# Fitting a minibinder to the sheet of a Pseudomonas integrase

The surface covered by this binder was a β-sheet on a Pseudomonas integrase, with a hydrophobic centre bordered by loops and several acidic side chains. The 63-residue minibinder laid two helices across it and ended in a tail.

Target sequence: MIFHAVVTVDLDGGVTSSARNTFNEEMKKEKFYKHKLTTLWTARYLDGWTKANALKDARDSVDKAAQVAGIRKYEALVSLADEAPTEWWKPTTLLGG

Starting binder: MSEEDRELRRAARRMIDRLRRKLDDPDVGPEEKRIARRMLRDAEEFLRELEEADVEDGDKVAS

In silico complex, binder last:
């Protein structure tokens, strides 16, 4: 069964254009496709994926792209068609951080 | 409309619903709401474009 994911990522306004470009390139390496000039990305998960594993992969991909780019503050939300959306952010302990 | 487009529309709508709930939640702070508004705007634009592309493709082919 094929799944499609929609992901939105808000990178901290203080990140440099270079860091933002690095984040975008890492997302593309993970087969995420940016929707025009928006914060949205899409991905396809082919046969053999469970929805739980696809959600984990999407979260891990965003977190890796941020780590590679040196981006330490961001918020993300991932949605699959028939699942409750999953949200996370860095720093993970408090929203004020 | 393809099955992919239908799934993408459902995923976007669930995202929109979550973001709207955050904006209505008095316990969500102003910074998190500001981020949610940006995400919501983009998700709504994405959904609108999927719907418009479907109509425009059909109109061009049909007309």
């Amino acid at each position: 069964m094929i799944f499609h994911a929609v992901v939105t990522v808000d990178l901290d306004g203080g990140v440099t254009s270079s860091a933002r470009n690095t984040f975008n390139e890492e997302m593309k390496k993970e087969k995420f496709y940016k929707h025009k000039l928006t914060t949205l990305w899409t991905a396809r998960y082919l046969d053999g994926w469970t929805k739980a594993n696809a959600l984990k992969d999407a979260r891990d991909s965003v977190d890796k792209a941020a780590q590679v780019a040196g981006i330490r503050k961001y918020e993300a939300l991932v949605s699959l068609a028939d699942e409750a959306p999953t949200e996370w952010w860095k720093p993970t302990t408090l929203l004020g951080g | 409309m393809s099955e992919e487009d239908r799934e993408l529309r459902r995923a976007a709508r669930r995202m929109i619903d979550r973001l709207r709930r955050k904006l209505d939640d008095p316990d969500v702070g102003p910074e998190e709401k500001r981020i949610a508004r940006r995400m919501l705007r983009d998700a709504e634009e994405f959904l609108r474009e999927l719907e418009e592309a479907d109509v425009e493709d059909g109109d061009k082919v049909a007309s």

All structures and outcomes here were computed rather than measured, so real binding may differ. Each design was made from the best one so far, called the working design, and compared with it.

## The sheet and its borders

R18F: binding was predicted to improve over the starting design. In the first helix, Arg18 had rested against target Leu77 and Pro85, hydrogen-bonded to the Pro85 backbone and formed a salt bridge with Glu87. Phe18 gave up both polar bonds but touched all three residues, suggesting that this partly hydrophobic patch preferred a ring. The mutation was kept.

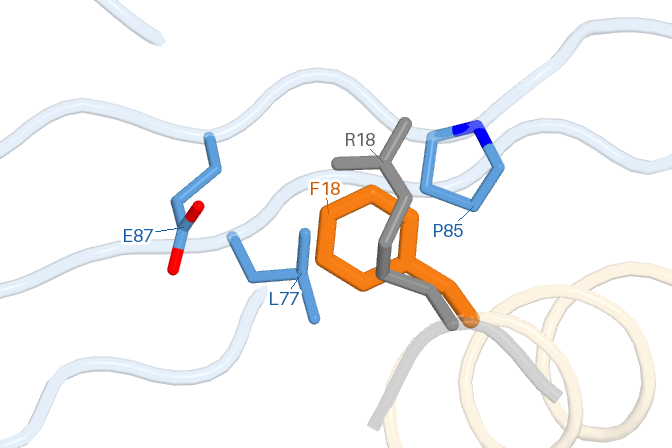
R18F beside target Leu77, Pro85 and Glu87, with the old side chain gray, the new one orange and target residues blue. The close-ups each come from a single predicted structure, whose polar contacts are dashed; a bond that most other predictions lack is treated as absent in the text.

E32D, A43V and E49Y together made the binder less potent in the prediction. Asp32 paired with target Lys90 but stayed near the like-charged Glu75, and Val43 reached Leu40. Tyr49 leaned on target His35, losing glutamate's hydrogen bond there and its salt bridge to Lys36. Those losses may have outweighed the gains, and the set was dropped.

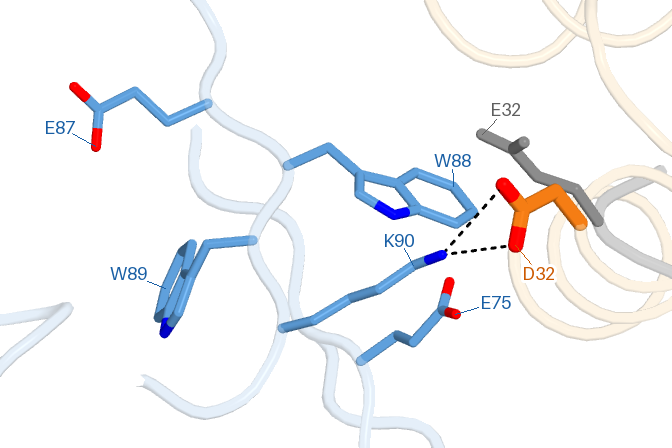
E32D with target Glu75, Glu87 and Lys90.

Next came E4L, R14L, I35N and D42L, and the predicted call was greatly reduced binding. Leu4 still touched target His4, while Asn35 bonded to Glu75 but left Asp10. Leu14 lost a hydrogen bond to the target's Ala81 backbone, and Leu42 lost those to Thr39. No single mutation could be blamed, and none was kept.

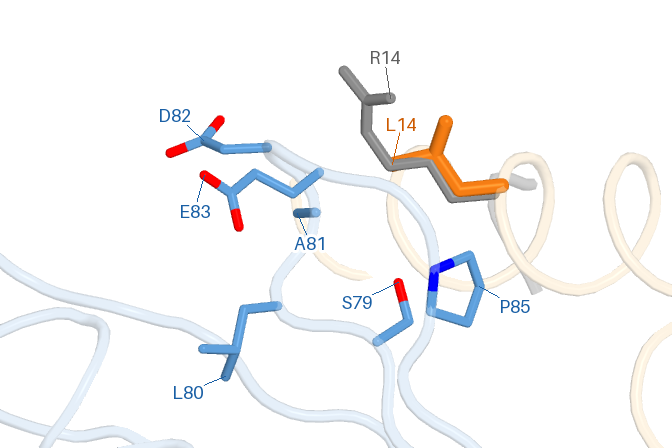
R14L with target Ala81, Asp82 and Pro85.

A11T: modelled binding held steady. Like alanine, threonine sat against target Val6, Ser79 and Leu80, with its backbone bonded to Ser79. The site apparently accepted a slightly larger side chain without rewarding it, so Ala11 stayed.

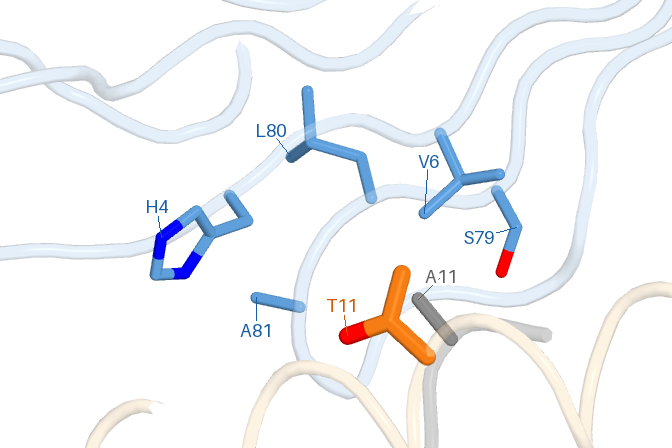
A11T with target Val6, Ser79 and Leu80.

R10Y, I35K, R38Y and E49W were expected to leave the binder far less potent. The old residues had touched target Ala81 and Glu75 and formed salt bridges to Asp10 and Lys36. Removing those bridges may have mattered, but the variant could not be placed reliably, so its contacts were unknown. It was discarded.

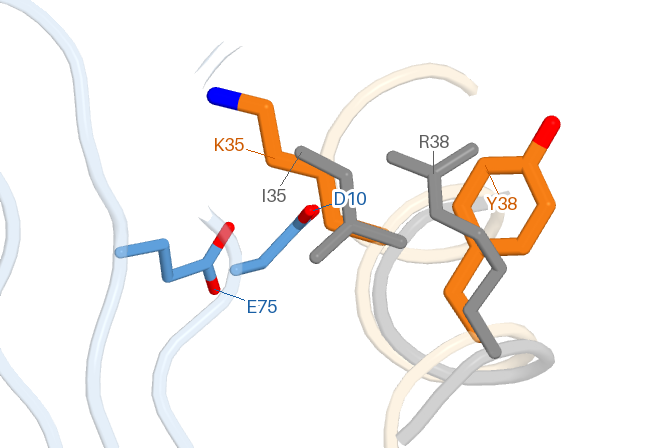
I35K and R38Y with target Asp10 and Glu75.

For F46Y, the prediction was essentially unchanged binding. Tyrosine preserved the ring's contacts with target Val6, His35 and Leu40, though not Thr42. Its hydroxyl found no hydrogen-bond partner on the target, and Phe46 remained.

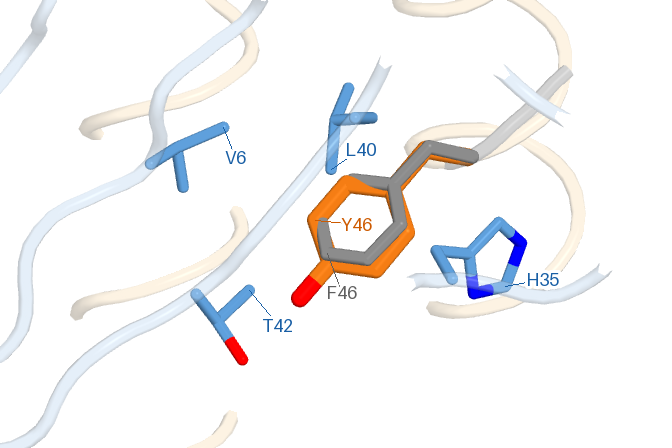
F46Y with target Val6, His35, Leu40 and Thr42.

## Along the second helix and the tail

E32R, D59V, K60D and V61K: computed binding improved over the working design. Glu32 had sat near two other negative charges, target Glu75 and Glu87. Arg32 instead formed a salt bridge with Glu75 and lay against Trp89. The three tail positions made no lasting target contact before or after, so the reversal at 32 was the likeliest cause, although it was not tested alone. All four were carried forward.

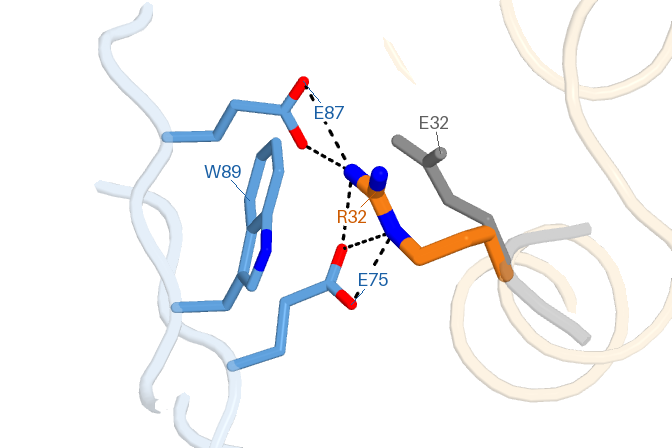
E32R with target Glu75, Glu87 and Trp89.

E49S, E52A, E56K and D57V were predicted to render the binder more potent. Ser49 gave up a salt bridge but hydrogen-bonded to both target His35 and Lys36, while Ala52 stayed out of the interface. In the tail, Lys56 met target Tyr33, Val57 met Arg44, and the binder's Lys61 gained contact with Ala43. The wider footprint may explain the gain, and all four joined the working design.

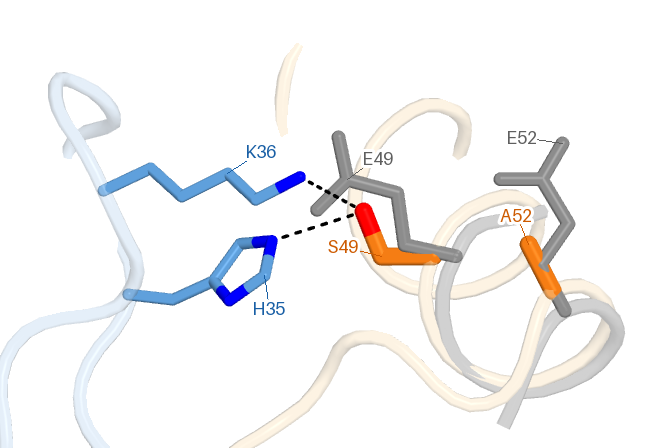
E49S and E52A with target His35 and Lys36.

The next design combined K22Y, D42S, V55T and V59Y, and the predicted call was much weaker binding. Tyr22 exchanged salt bridges with target Glu75 and Glu87 for contact with Trp88, plausibly a poor trade beside acidic residues. Ser42 retained the bonds to target Thr39 but left Thr38, and contacts at 55 and 59 changed little. Farther away, binder Glu7 lost its hydrogen bonds to His4. The set was rejected.

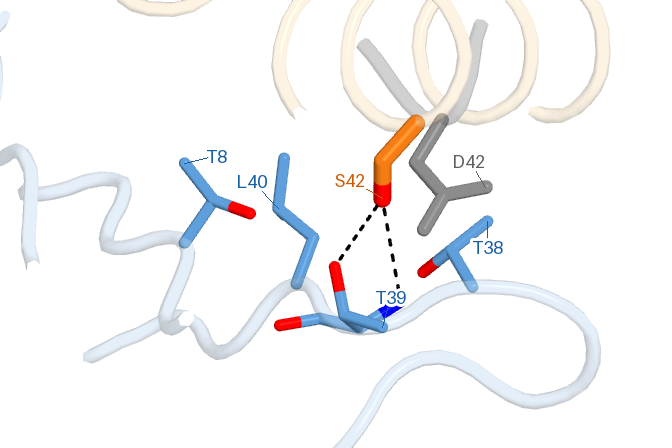
D42S with target Thr38, Thr39 and Leu40.

D25S, I35T and L50V: binding was expected to improve. Thr35 preserved isoleucine's contacts with target Asp10 and Glu75 and added a hydrogen bond to Asp10, as suits a hydroxyl among carboxylates. Positions 25 and 50 had no stable target contacts, though indirect effects could not be excluded. All three were kept.

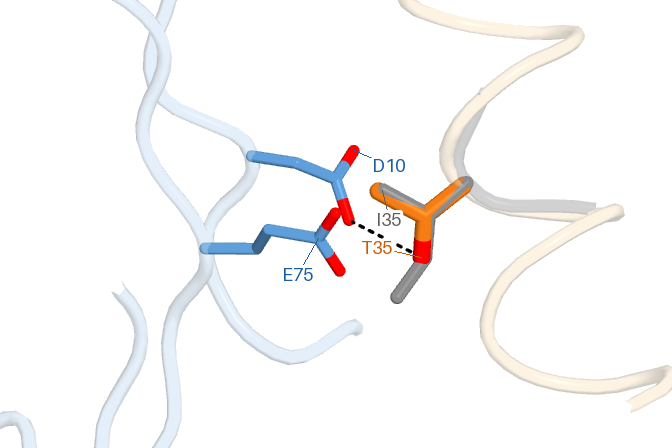
I35T with target Asp10 and Glu75.

## The hydrophobic centre and its flanks

M15V, D42E, K56M and K61Y made the modelled binder far less potent. Met15 had spanned target Val6, Val7, Thr8, Leu77 and Ser79, whereas the shorter valine reached only Leu77. Glu42 lost one bond to target Thr39, and Met56 left Tyr33. By now Lys61 had been pairing its backbone with target Arg44 and Leu46 and forming a salt bridge to the target's Asp57, but Tyr61 held no lasting contact. Both centre and tail seemed to suffer, and the design was dropped.

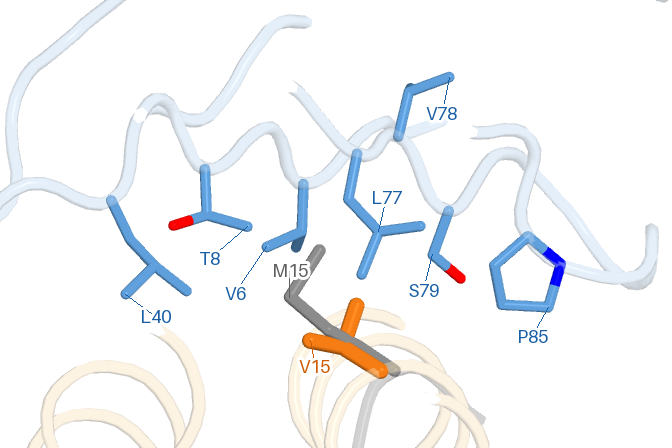
M15V with target Val6, Thr8, Leu77 and Ser79.

For R10H, M15Q, R38E and E45M, the computed verdict was sharply reduced binding. No dependable bound arrangement emerged, so only the old contacts offered clues. Arg10 had touched target Ala81, and Glu45 had only grazed the surface. More plausibly, Gln15 brought a polar amide into the hydrophobic centre, and Glu38 turned attraction to target Asp10 into repulsion. None was retained.

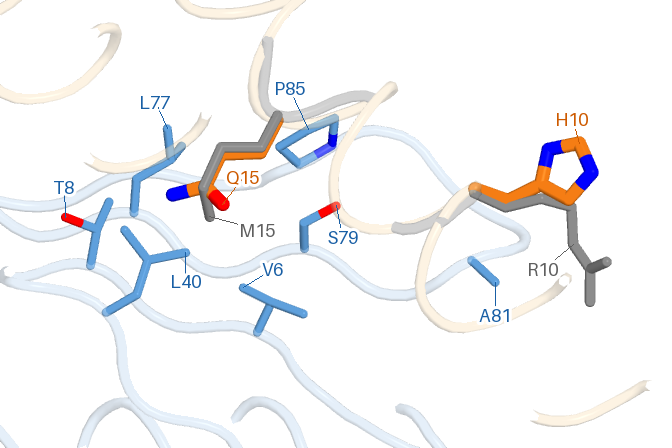
M15Q and R10H laid onto the earlier design's pose, with target Val6, Leu77 and Ala81.

A11T, F18R, D54W and V57E: predicted binding deteriorated. Thr11, earlier neutral alone, added a bond to the target's Ala81 backbone. Arg18 undid the favorable R18F, regaining its bond to target Pro85 but not the Glu87 salt bridge. Trp54 lost a salt bridge to target Lys36, and Glu57 let go of His4 and Arg44. The reversion and the looser tail may both have contributed, and the working design stood.

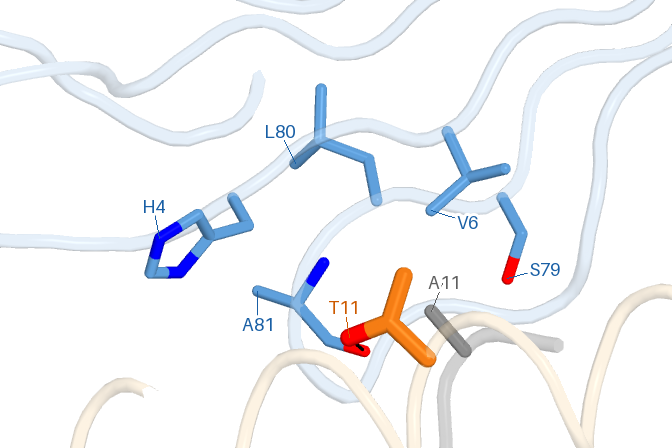
A11T with target Val6, Ser79, Leu80 and Ala81.

D42I was expected to leave the binder about equally potent. Isoleucine lost both hydrogen bonds to target Thr39, stayed against Thr38 and reached Leu40. Hydrophobic contact may have compensated, which suggested that those bonds were replaceable. Asp42 stayed.

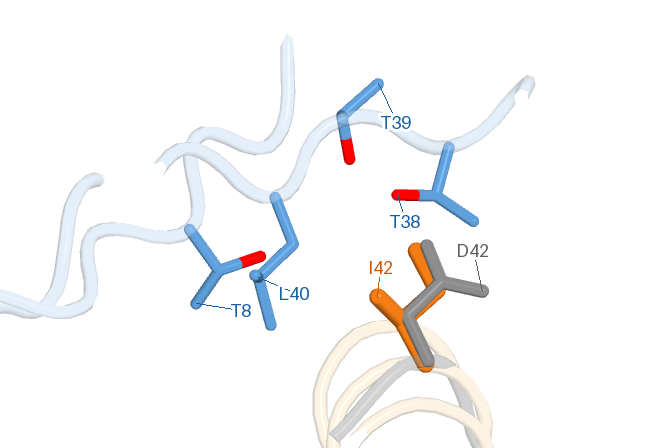
D42I with target Thr38, Thr39 and Leu40.

Then came E31D, M39F, V57H and K61V, with a predicted call of greatly weakened binding. Phe39 added target Val9 and Leu77 to methionine's contacts. However, the shorter Asp31 lost the salt bridge to target Lys73, and His57 and Val61 both disengaged. Those losses offered a likely explanation, although crowding by the ring remained possible. The set was discarded.

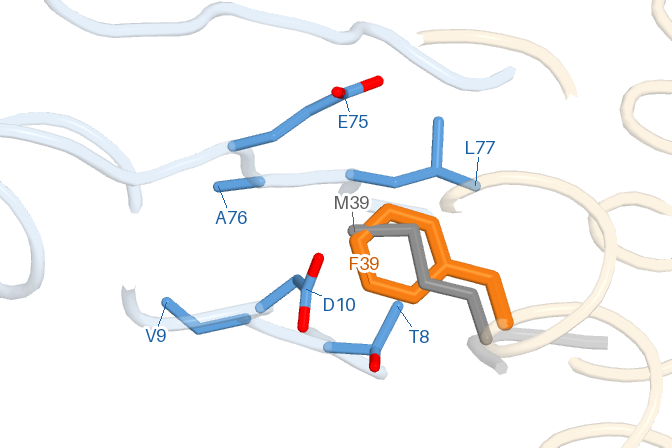
M39F with target Thr8, Val9, Asp10, Glu75 and Leu77.

E7N: computed binding deteriorated versus the working design. Glu7 had touched target Phe3 and hydrogen-bonded to both the backbone and side chain of His4. The shorter, neutral asparagine merely touched His4, and neighbouring binder residues lost contacts with target Leu80, Ala81 and Glu83. Glutamate probably helped seat the first helix, and it was retained.

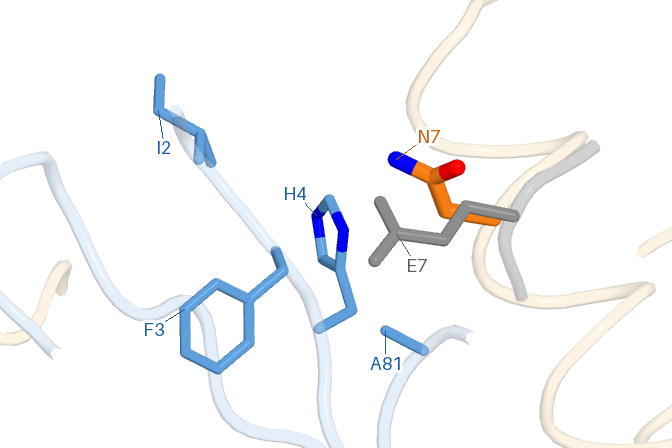
E7N with target Phe3, His4 and Ala81.

## The interface as a whole

The best design carried R18F, D25S, E32R, I35T, E49S, L50V, E52A, E56K, D57V, D59V, K60D and V61K. It was predicted to bind far better than the starting design, with a confidently modelled interface.

Final binder: MSEEDRELRRAARRMIDFLRRKLDSPDVGPERKRTARRMLRDAEEFLRSVEAADVKVGVDKAS

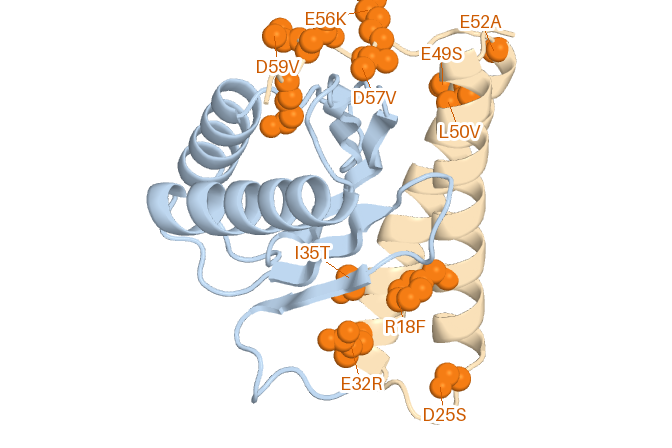
The final complex, with the target pale blue, the binder pale orange and side chains that differ from the start as orange spheres.

Over the sheet, the predictions favored hydrophobic binder residues: a long methionine at 15 and aromatic rings at 18 and 46, beside a small side chain at 11 and the retained Met39. Position 42 accepted either aspartate or isoleucine.

Around that centre, they favored matching polar groups. Binder Glu7 bonded to target His4, Glu31 to Lys73, and Ser49 to His35 and Lys36. Binder Lys22, Arg32, Thr35 and Arg38 answered the target's acidic Glu87, Glu75 and Asp10. The tail extended the interface, notably through Val57 and Lys61.

The changes to avoid, by these predictions, were arginine at 18, asparagine at 7, a short or polar residue at 15, acids facing the acidic patch, and mutations that released the tail. Only the first two were isolated by single mutations; the others were inferred from mutations made together.